Engineer: A lone phenylalanine stands out among the aliphatic and polar residues of this site on large ribosomal subunit protein uL10, from Onion yellows phytoplasma.

The target sequence is: MIKPQLSKKIDSVAVLQEKISTAKTVIVFEYASLPVSSFMQLRRELKKTSCEVKVYPKNIMQRAVTNAKQDDLVTFLKGAKALIISPQELLEPIKTIYNFAKKNKAVKIVSGIVEQKIVSLQEIKTLATLPSKEQMLALLAASMFAPLQHLAIGLNMLVQTKKQENPQQ

The starting minibinder, 74 residues long, is: DDEEDEEILKIFFEIFLVMLRGEPPLPDDLEERINKISDEGDNKKIKKSLLKMLESVKSKDAEQLKAMKEAILQ

Modelled complex:
Amino acid sequence: MIKPQLSKKIDSVAVLQEKISTAKTVIVFEYASLPVSSFMQLRRELKKTSCEVKVYPKNIMQRAVTNAKQDDLVTFLKGAKALIISPQELLEPIKTIYNFAKKNKAVKIVSGIVEQKIVSLQEIKTLATLPSKEQMLALLAASMFAPLQHLAIGLNMLVQTKKQENPQQ
Amino acid sequence: DDEEDEEILKIFFEIFLVMLRGEPPLPDDLEERINKISDEGDNKKIKKSLLKMLESVKSKDAEQLKAMKEAILQ
Repeated sequence: MIKPQLSKKIDSVAVLQEKISTAKTVIVFEYASLPVSSFMQLRRELKKTSCEVKVYPKNIMQRAVTNAKQDDLVTFLKGAKALIISPQELLEPIKTIYNFAKKNKAVKIVSGIVEQKIVSLQEIKTLATLPSKEQMLALLAASMFAPLQHLAIGLNMLVQTKKQENPQQ
Repeated sequence: DDEEDEEILKIFFEIFLVMLRGEPPLPDDLEERINKISDEGDNKKIKKSLLKMLESVKSKDAEQLKAMKEAILQ
């Protein structure tokens, strides 16, 4: 006979595994020393786009991540970690946590999963700086993305215009 | 429509991720998926941009991809 505590852990792993396997974006972050009120503020912001943020027991997270075939993420789950899970939005949770972490030094983004591919902190930072969905479509329509150097060049062109208006700086 | 816009952004993300990592592989179906996008509104221009991005990545060897990654991450 399975003990009730073991049965509850198996159910929790299965629920989290399903959420990770179906999410467009999962983000892992450290939250140690973050006030409860600030954590609740983050939760409210994420809820606007149907994203959840939750702290899970380490063993539950590790088993769910392994069962979802994202084994390389396990090394990032040591210590006090929380998960953002976004079932519908790819970039919005990334932008939200990135901006939140800028205002709350207790929050440190660690890693994530985007479209079932594990992404590093550096990749998350780059994704967070991409324009909004509407601006991205407009830039593509204007042929300003062919190749990726042109994304950086497009932003640099804006800077160069400002330099010509004030060349002594 | 929103579903088509999401597909456009997903294709962009798949190409962009290769550029960020500086390594293949690209999904094999990207050109087909770009061509299935309707030609309505700005989509003809968007399709051209995506195809140019795709070709830029496909034409590069491993050292060229690493250089692209470094330029993006600056």

Analyst: Every structure and outcome here is a computed prediction, not a laboratory measurement.

Engineer: What does L9M+K10R do in the binder's first helix?

Analyst: Leu9 rests against target Lys133 and Leu137, while Lys10 grazes target Glu115. The mutant is predicted to bind more tightly and becomes the parent. Met9 additionally reaches target Met136, and Arg10 sits near the like-charged target Lys24. Better packing may help, but this pair alone cannot assign the credit.

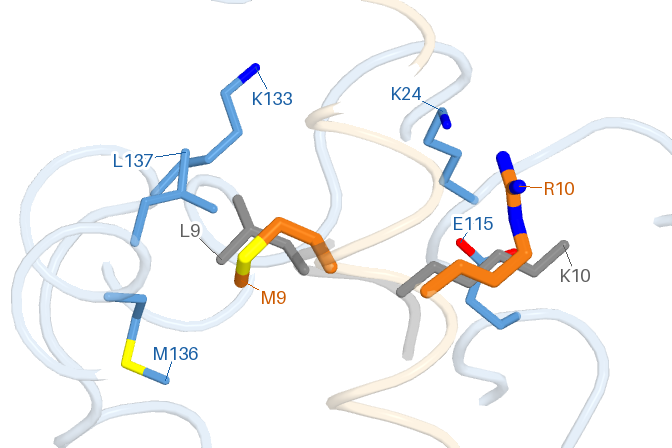
L9M+K10R, with old side chains gray, new ones orange, and target Lys24, Glu115, Lys133, Met136 and Leu137 blue. Here and below, any dashes link polar atoms that lie close in one sampled model; the text counts only contacts that most of the models share.

Engineer: And L17N+D42E, spanning the first and third helices?

Analyst: Leu17 brushes target Val119, and Asp42 lies against target Ala141. The calculation strongly disfavors the mutant, so the parent stays. No reliable binding arrangement emerges, leaving no contacts to explain the loss.

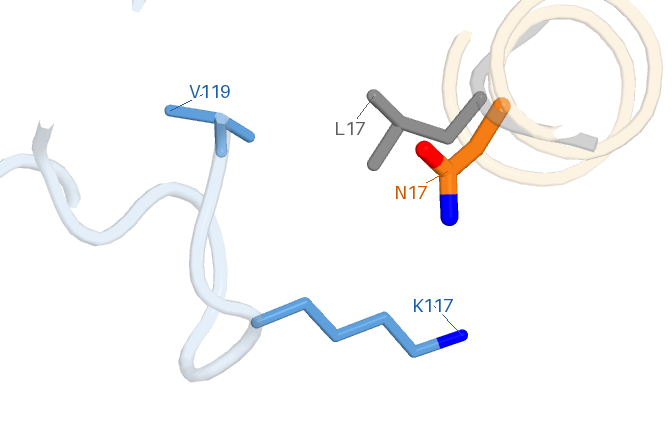
L17N beside target Lys117 and Val119.

Engineer: What about L73Y, in the fourth helix?

Analyst: Leu73 touches target Gln122. The prediction is essentially unchanged, and leucine stays. The binder shifts and Tyr73 finds no lasting partner. Binder Phe12 loses target Phe145, while binder Phe13 trades target Leu91 for Val114 and Glu115, so gains and losses may cancel.

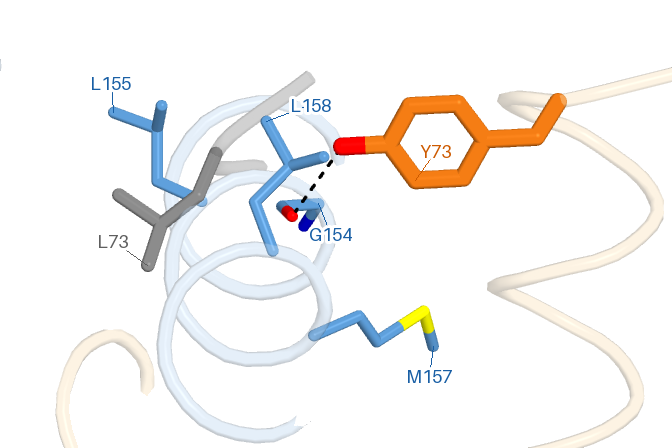
L73Y near target Gly154, Leu155, Met157 and Leu158, with the old binder overlaid on the new pose.

Engineer: How does L17E fare?

Analyst: It replaces the leucine that skims target Val119, and comes out far behind in the prediction. The model cannot place this binder with confidence. The position may tolerate charge poorly, despite the leucine's light contact.

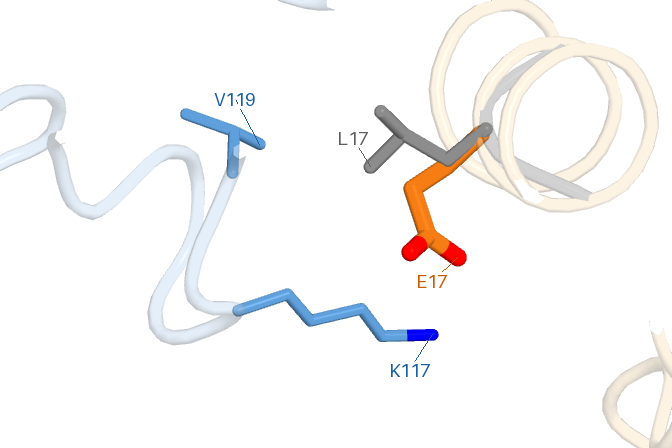
L17E overlaid on the parent's pose, beside target Lys117 and Val119.

Engineer: And D5E+L17K, both in the first helix?

Analyst: Asp5 leans on target Leu137, and Leu17 again lies by target Val119. This mutant is predicted to bind more weakly. Glu5 keeps its contact, while Lys17 just reaches target Glu115. Every polar replacement for Leu17 so far accompanies a loss, suggesting a hydrophobic preference, though only glutamate appears alone.

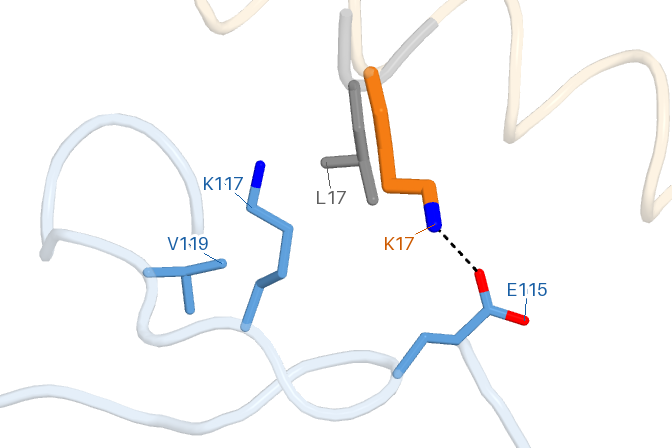
L17K near target Glu115, Lys117 and Val119.

Engineer: What happens with F12W+K45R?

Analyst: Phe12, in the first helix, nestles against target Met136 and Phe145, that lone phenylalanine. Lys45, in the third, meets target Ala141. The mutant comes out about level, and neither change is kept. Both contacts persist and Trp12 adds target Leu130, so there seems to be room for a larger ring.

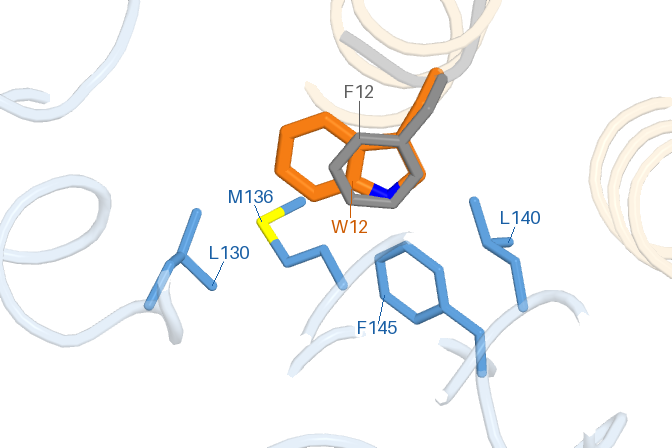
F12W among target Leu130, Met136, Leu140 and Phe145.

Engineer: What if M9L restores the original leucine?

Analyst: Met9 contacts target Lys133, Met136 and Leu137. The reversal is disfavored by the calculation, so methionine stays. Leu9 touches the same residues, but the binder shifts. This isolates a benefit from methionine, perhaps because its flexible, unbranched chain fits more easily.

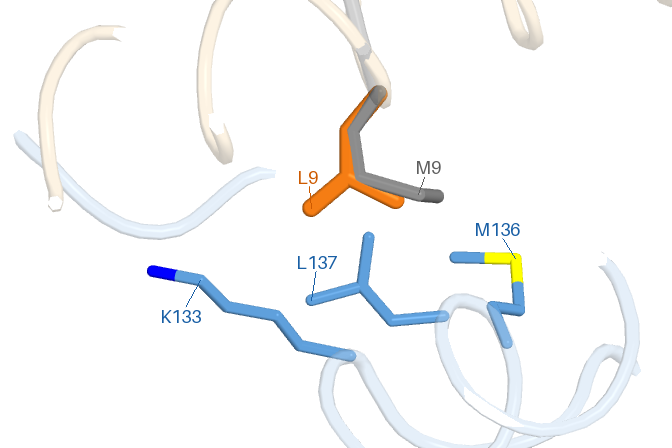
M9L against target Lys133, Met136 and Leu137.

Engineer: And F12D?

Analyst: Phe12 sits against target Met136 and Phe145. With aspartate, the binder is predicted to bind far more weakly. It has no dependable placement, probably because a short, charged group cannot replace a ring on this greasy surface and is costly to strip of water.

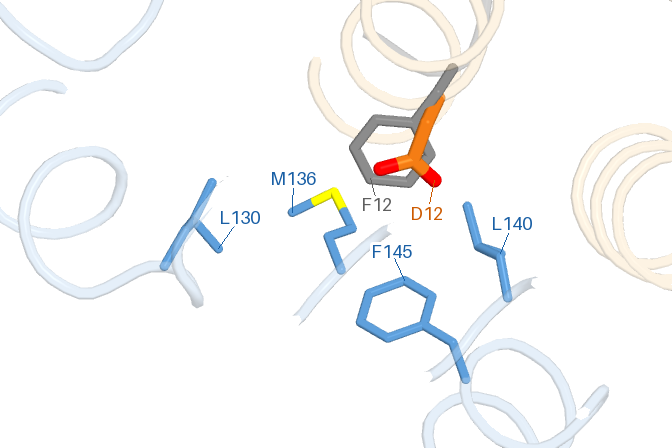
F12D with target Leu130, Met136, Leu140 and Phe145.

Engineer: What does E14N+S49N do?

Analyst: Glu14, in the first helix, grazes target Lys117. Ser49, in the third, hydrogen-bonds to target Ser143 and the Leu140 backbone. The pair comes out ahead in the prediction and becomes the parent. Asn14 hydrogen-bonds to target Glu115 and Lys117, while Asn49 keeps serine's bonds and also presses against Ser143. Amides both donate and accept hydrogen bonds, which may suit these partners. However, the binder also shifts, and neither change is isolated.

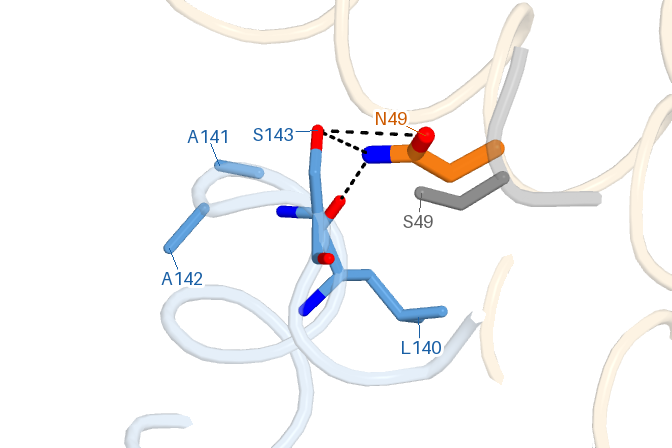
S49N beside target Leu140, Ala141, Ala142 and Ser143.

Engineer: How about S56D, further along the third helix?

Analyst: Ser56 has no consistent target partner. The calculation shows no real preference, so serine stays. Asp56 reaches target Leu148, but a carboxylate presumably gains little from touching a hydrocarbon.

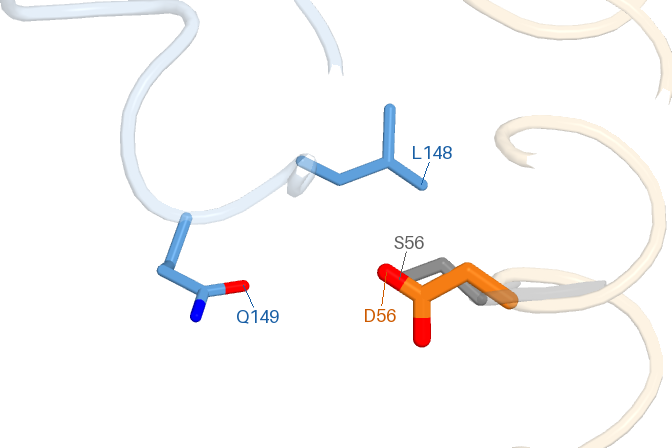
S56D near target Leu148 and Gln149.

Engineer: And E6D+R10W, back in the first helix?

Analyst: Glu6 forms a salt bridge with target Lys133. Arg10 forms one with target Glu115 and touches target Lys24. Predicted binding is weaker, and the parent stands. Asp6 keeps its bridge, but Trp10 hardly meets Glu115, and binder Asn14 and Arg21 lose hydrogen bonds to the target. The bulky ring may disturb its neighbors, though Asp6 could contribute.

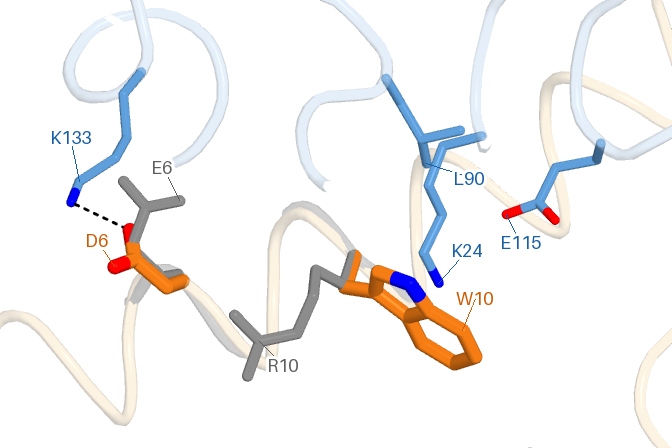
E6D+R10W near target Lys24, Leu90, Glu115 and Lys133, with the old binder overlaid on the new pose.

Engineer: What about R10I?

Analyst: Arg10 pairs with target Glu115 but also sits near the positive target Lys24. The prediction is roughly a tie, and arginine remains. Ile10 lies against both residues and target Leu90. Added packing and relief from repulsion may offset the missing salt bridge.

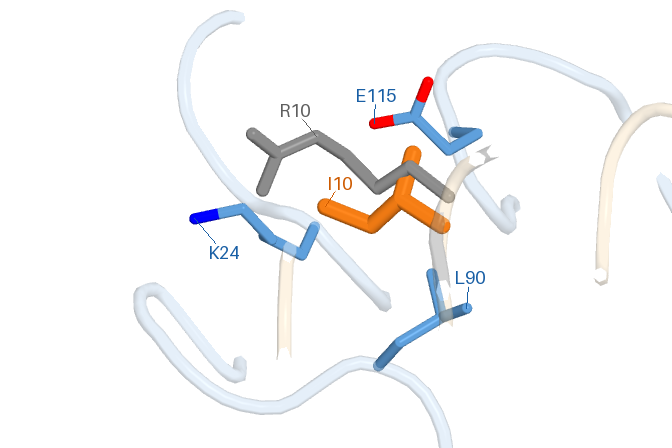
R10I among target Lys24, Leu90 and Glu115.

Engineer: How does F16H compare?

Analyst: Phe16, in the first helix, covers target Thr126, Leu127 and Leu130. The mutant falls behind in the prediction. His16 only skims those residues and target Gln149, suggesting that a smaller, more polar ring fills this largely hydrophobic patch poorly.

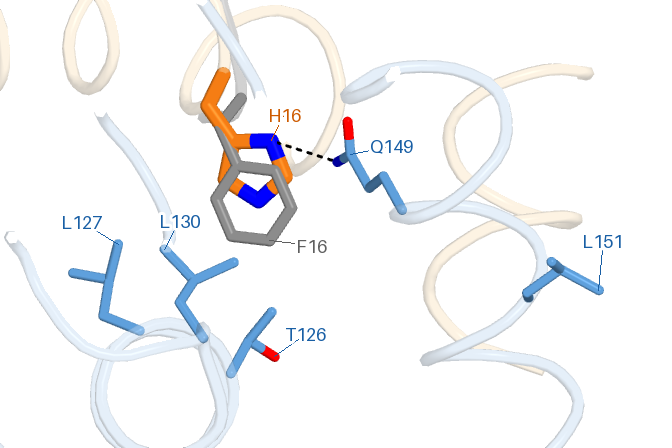
F16H with target Thr126, Leu127, Leu130, Gln149 and Leu151.

Engineer: And L20I, one turn along?

Analyst: Leu20 rests on target Glu123 and Thr126. Isoleucine is favored by the calculation, and this mutant becomes the parent. Ile20 has the same partners, so the contacts do not explain the gain.

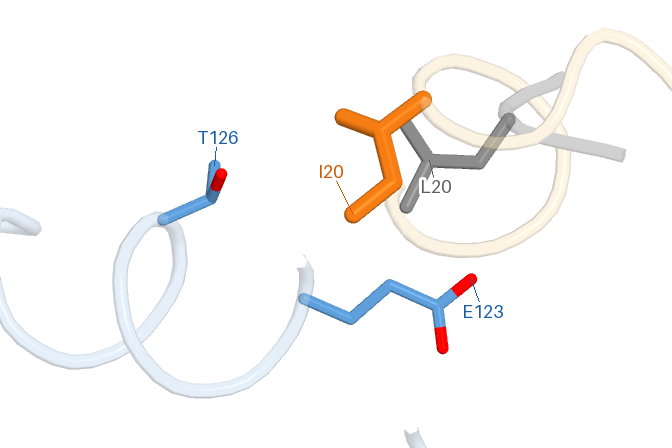
L20I against target Glu123 and Thr126.

Engineer: What does E6V do?

Analyst: Glu6 bridges to target Lys133 while lying against the like-charged target Glu89. The mutant is predicted to bind more weakly. Val6 scarcely reaches Lys133, and binder Arg33 loses its salt bridge to target Glu115. The lost attractions probably outweigh any relief from repulsion.

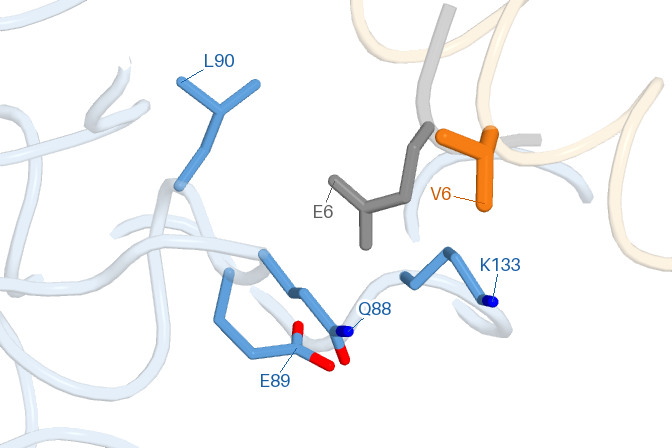
E6V near target Gln88, Glu89, Leu90 and Lys133.

Engineer: And F12L+A67V?

Analyst: Phe12 contacts target Met136 and Phe145, whereas Ala67, in the fourth helix, has no stable target contact. The calculation disfavors the pair. Leu12 only brushes target Met136 and Leu140, Val67 stays unengaged, and binder Phe16 moves off target Thr126 and Leu127. Losing the ring is the likelier cause, though it is not isolated.

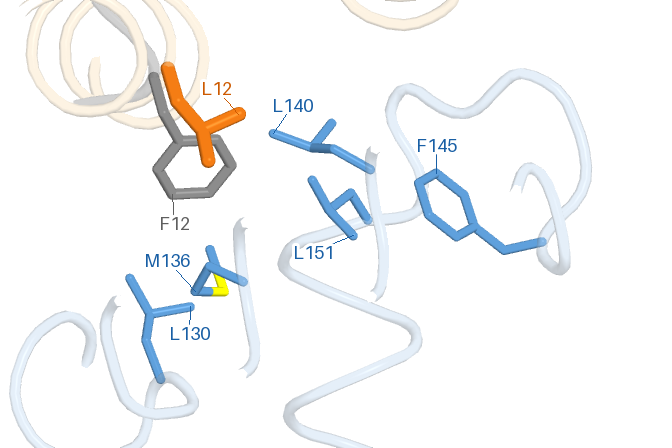
F12L among target Leu130, Met136, Leu140, Phe145 and Leu151.

Engineer: What about E6D+F13I?

Analyst: Glu6 pairs with target Lys133, and Phe13, on the same helix, touches target Leu90, Val114, Glu115 and Leu127. Predicted binding is about the same, so the parent stays. Asp6 retains the bridge and Ile13 meets target Leu90 and Leu91. As the binder shifts, its Arg10 loses its salt bridge, but its Leu17 and Ile20 pick up Val114 and Leu127, respectively, which may compensate.

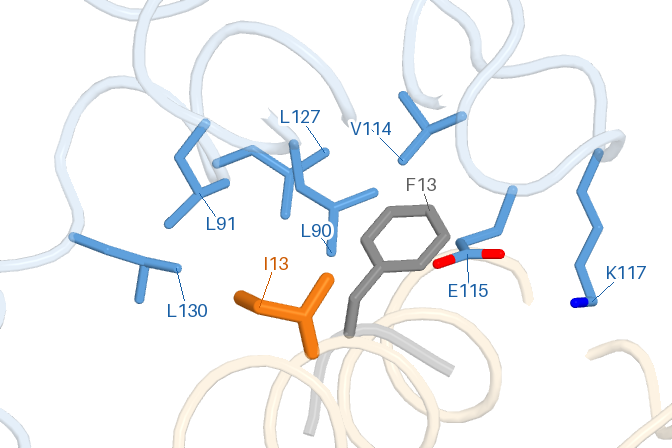
F13I with target Leu90, Leu91, Val114, Glu115 and Leu127.

Engineer: How does D42M+A62P fare?

Analyst: Asp42 touches target Ala141, while Ala62, in the fourth helix, has no regular target partner. The mutant draws level in the prediction and is not kept. Met42 still meets Ala141 and Pro62 gains no contact, suggesting that the interface does not depend on the charge of Asp42.

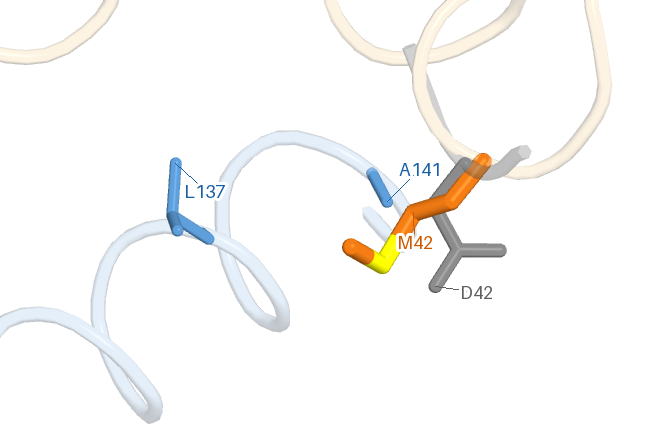
D42M beside target Leu137 and Ala141.

Engineer: Which design is best overall?

Analyst: The one carrying L9M+K10R+E14N+L20I+S49N. It is predicted to bind far more tightly than the starting design, with a confidently modelled interface.

Its sequence is: DDEEDEEIMRIFFNIFLVMIRGEPPLPDDLEERINKISDEGDNKKIKKNLLKMLESVKSKDAEQLKAMKEAILQ

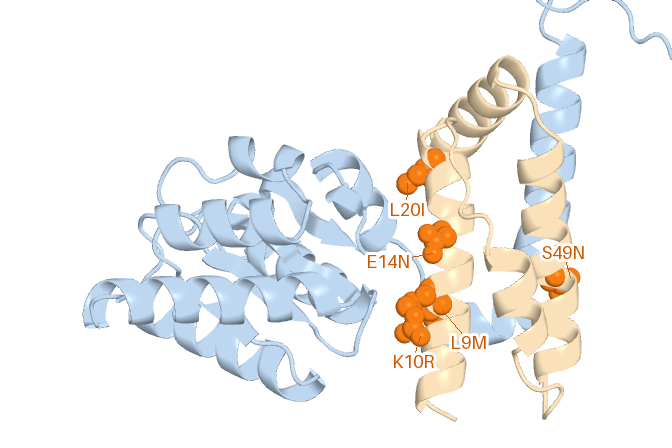
The whole final complex, with the target pale blue, the binder pale orange, and side chains that differ from the start as orange spheres.

Engineer: So what does this target want from a binder?

Analyst: The predictions favor a hydrophobic face on the binder's first helix: a large aromatic at position 12 against target Met136 and Phe145, phenylalanine at 16 over target Leu127 and Leu130, methionine at 9, leucine at 17 and isoleucine at 20. Around that face, they favor an acidic residue at 6 for target Lys133 and, as a pair, hydrogen-bonding asparagines at 14 and 49.

Binder position 10 accepts arginine or isoleucine, and the changes at 56 and 73 make little difference. The calculations argue against polar or charged replacements at 17, smaller or more polar side chains at 12 and 16, and giving up the salt bridge at 6.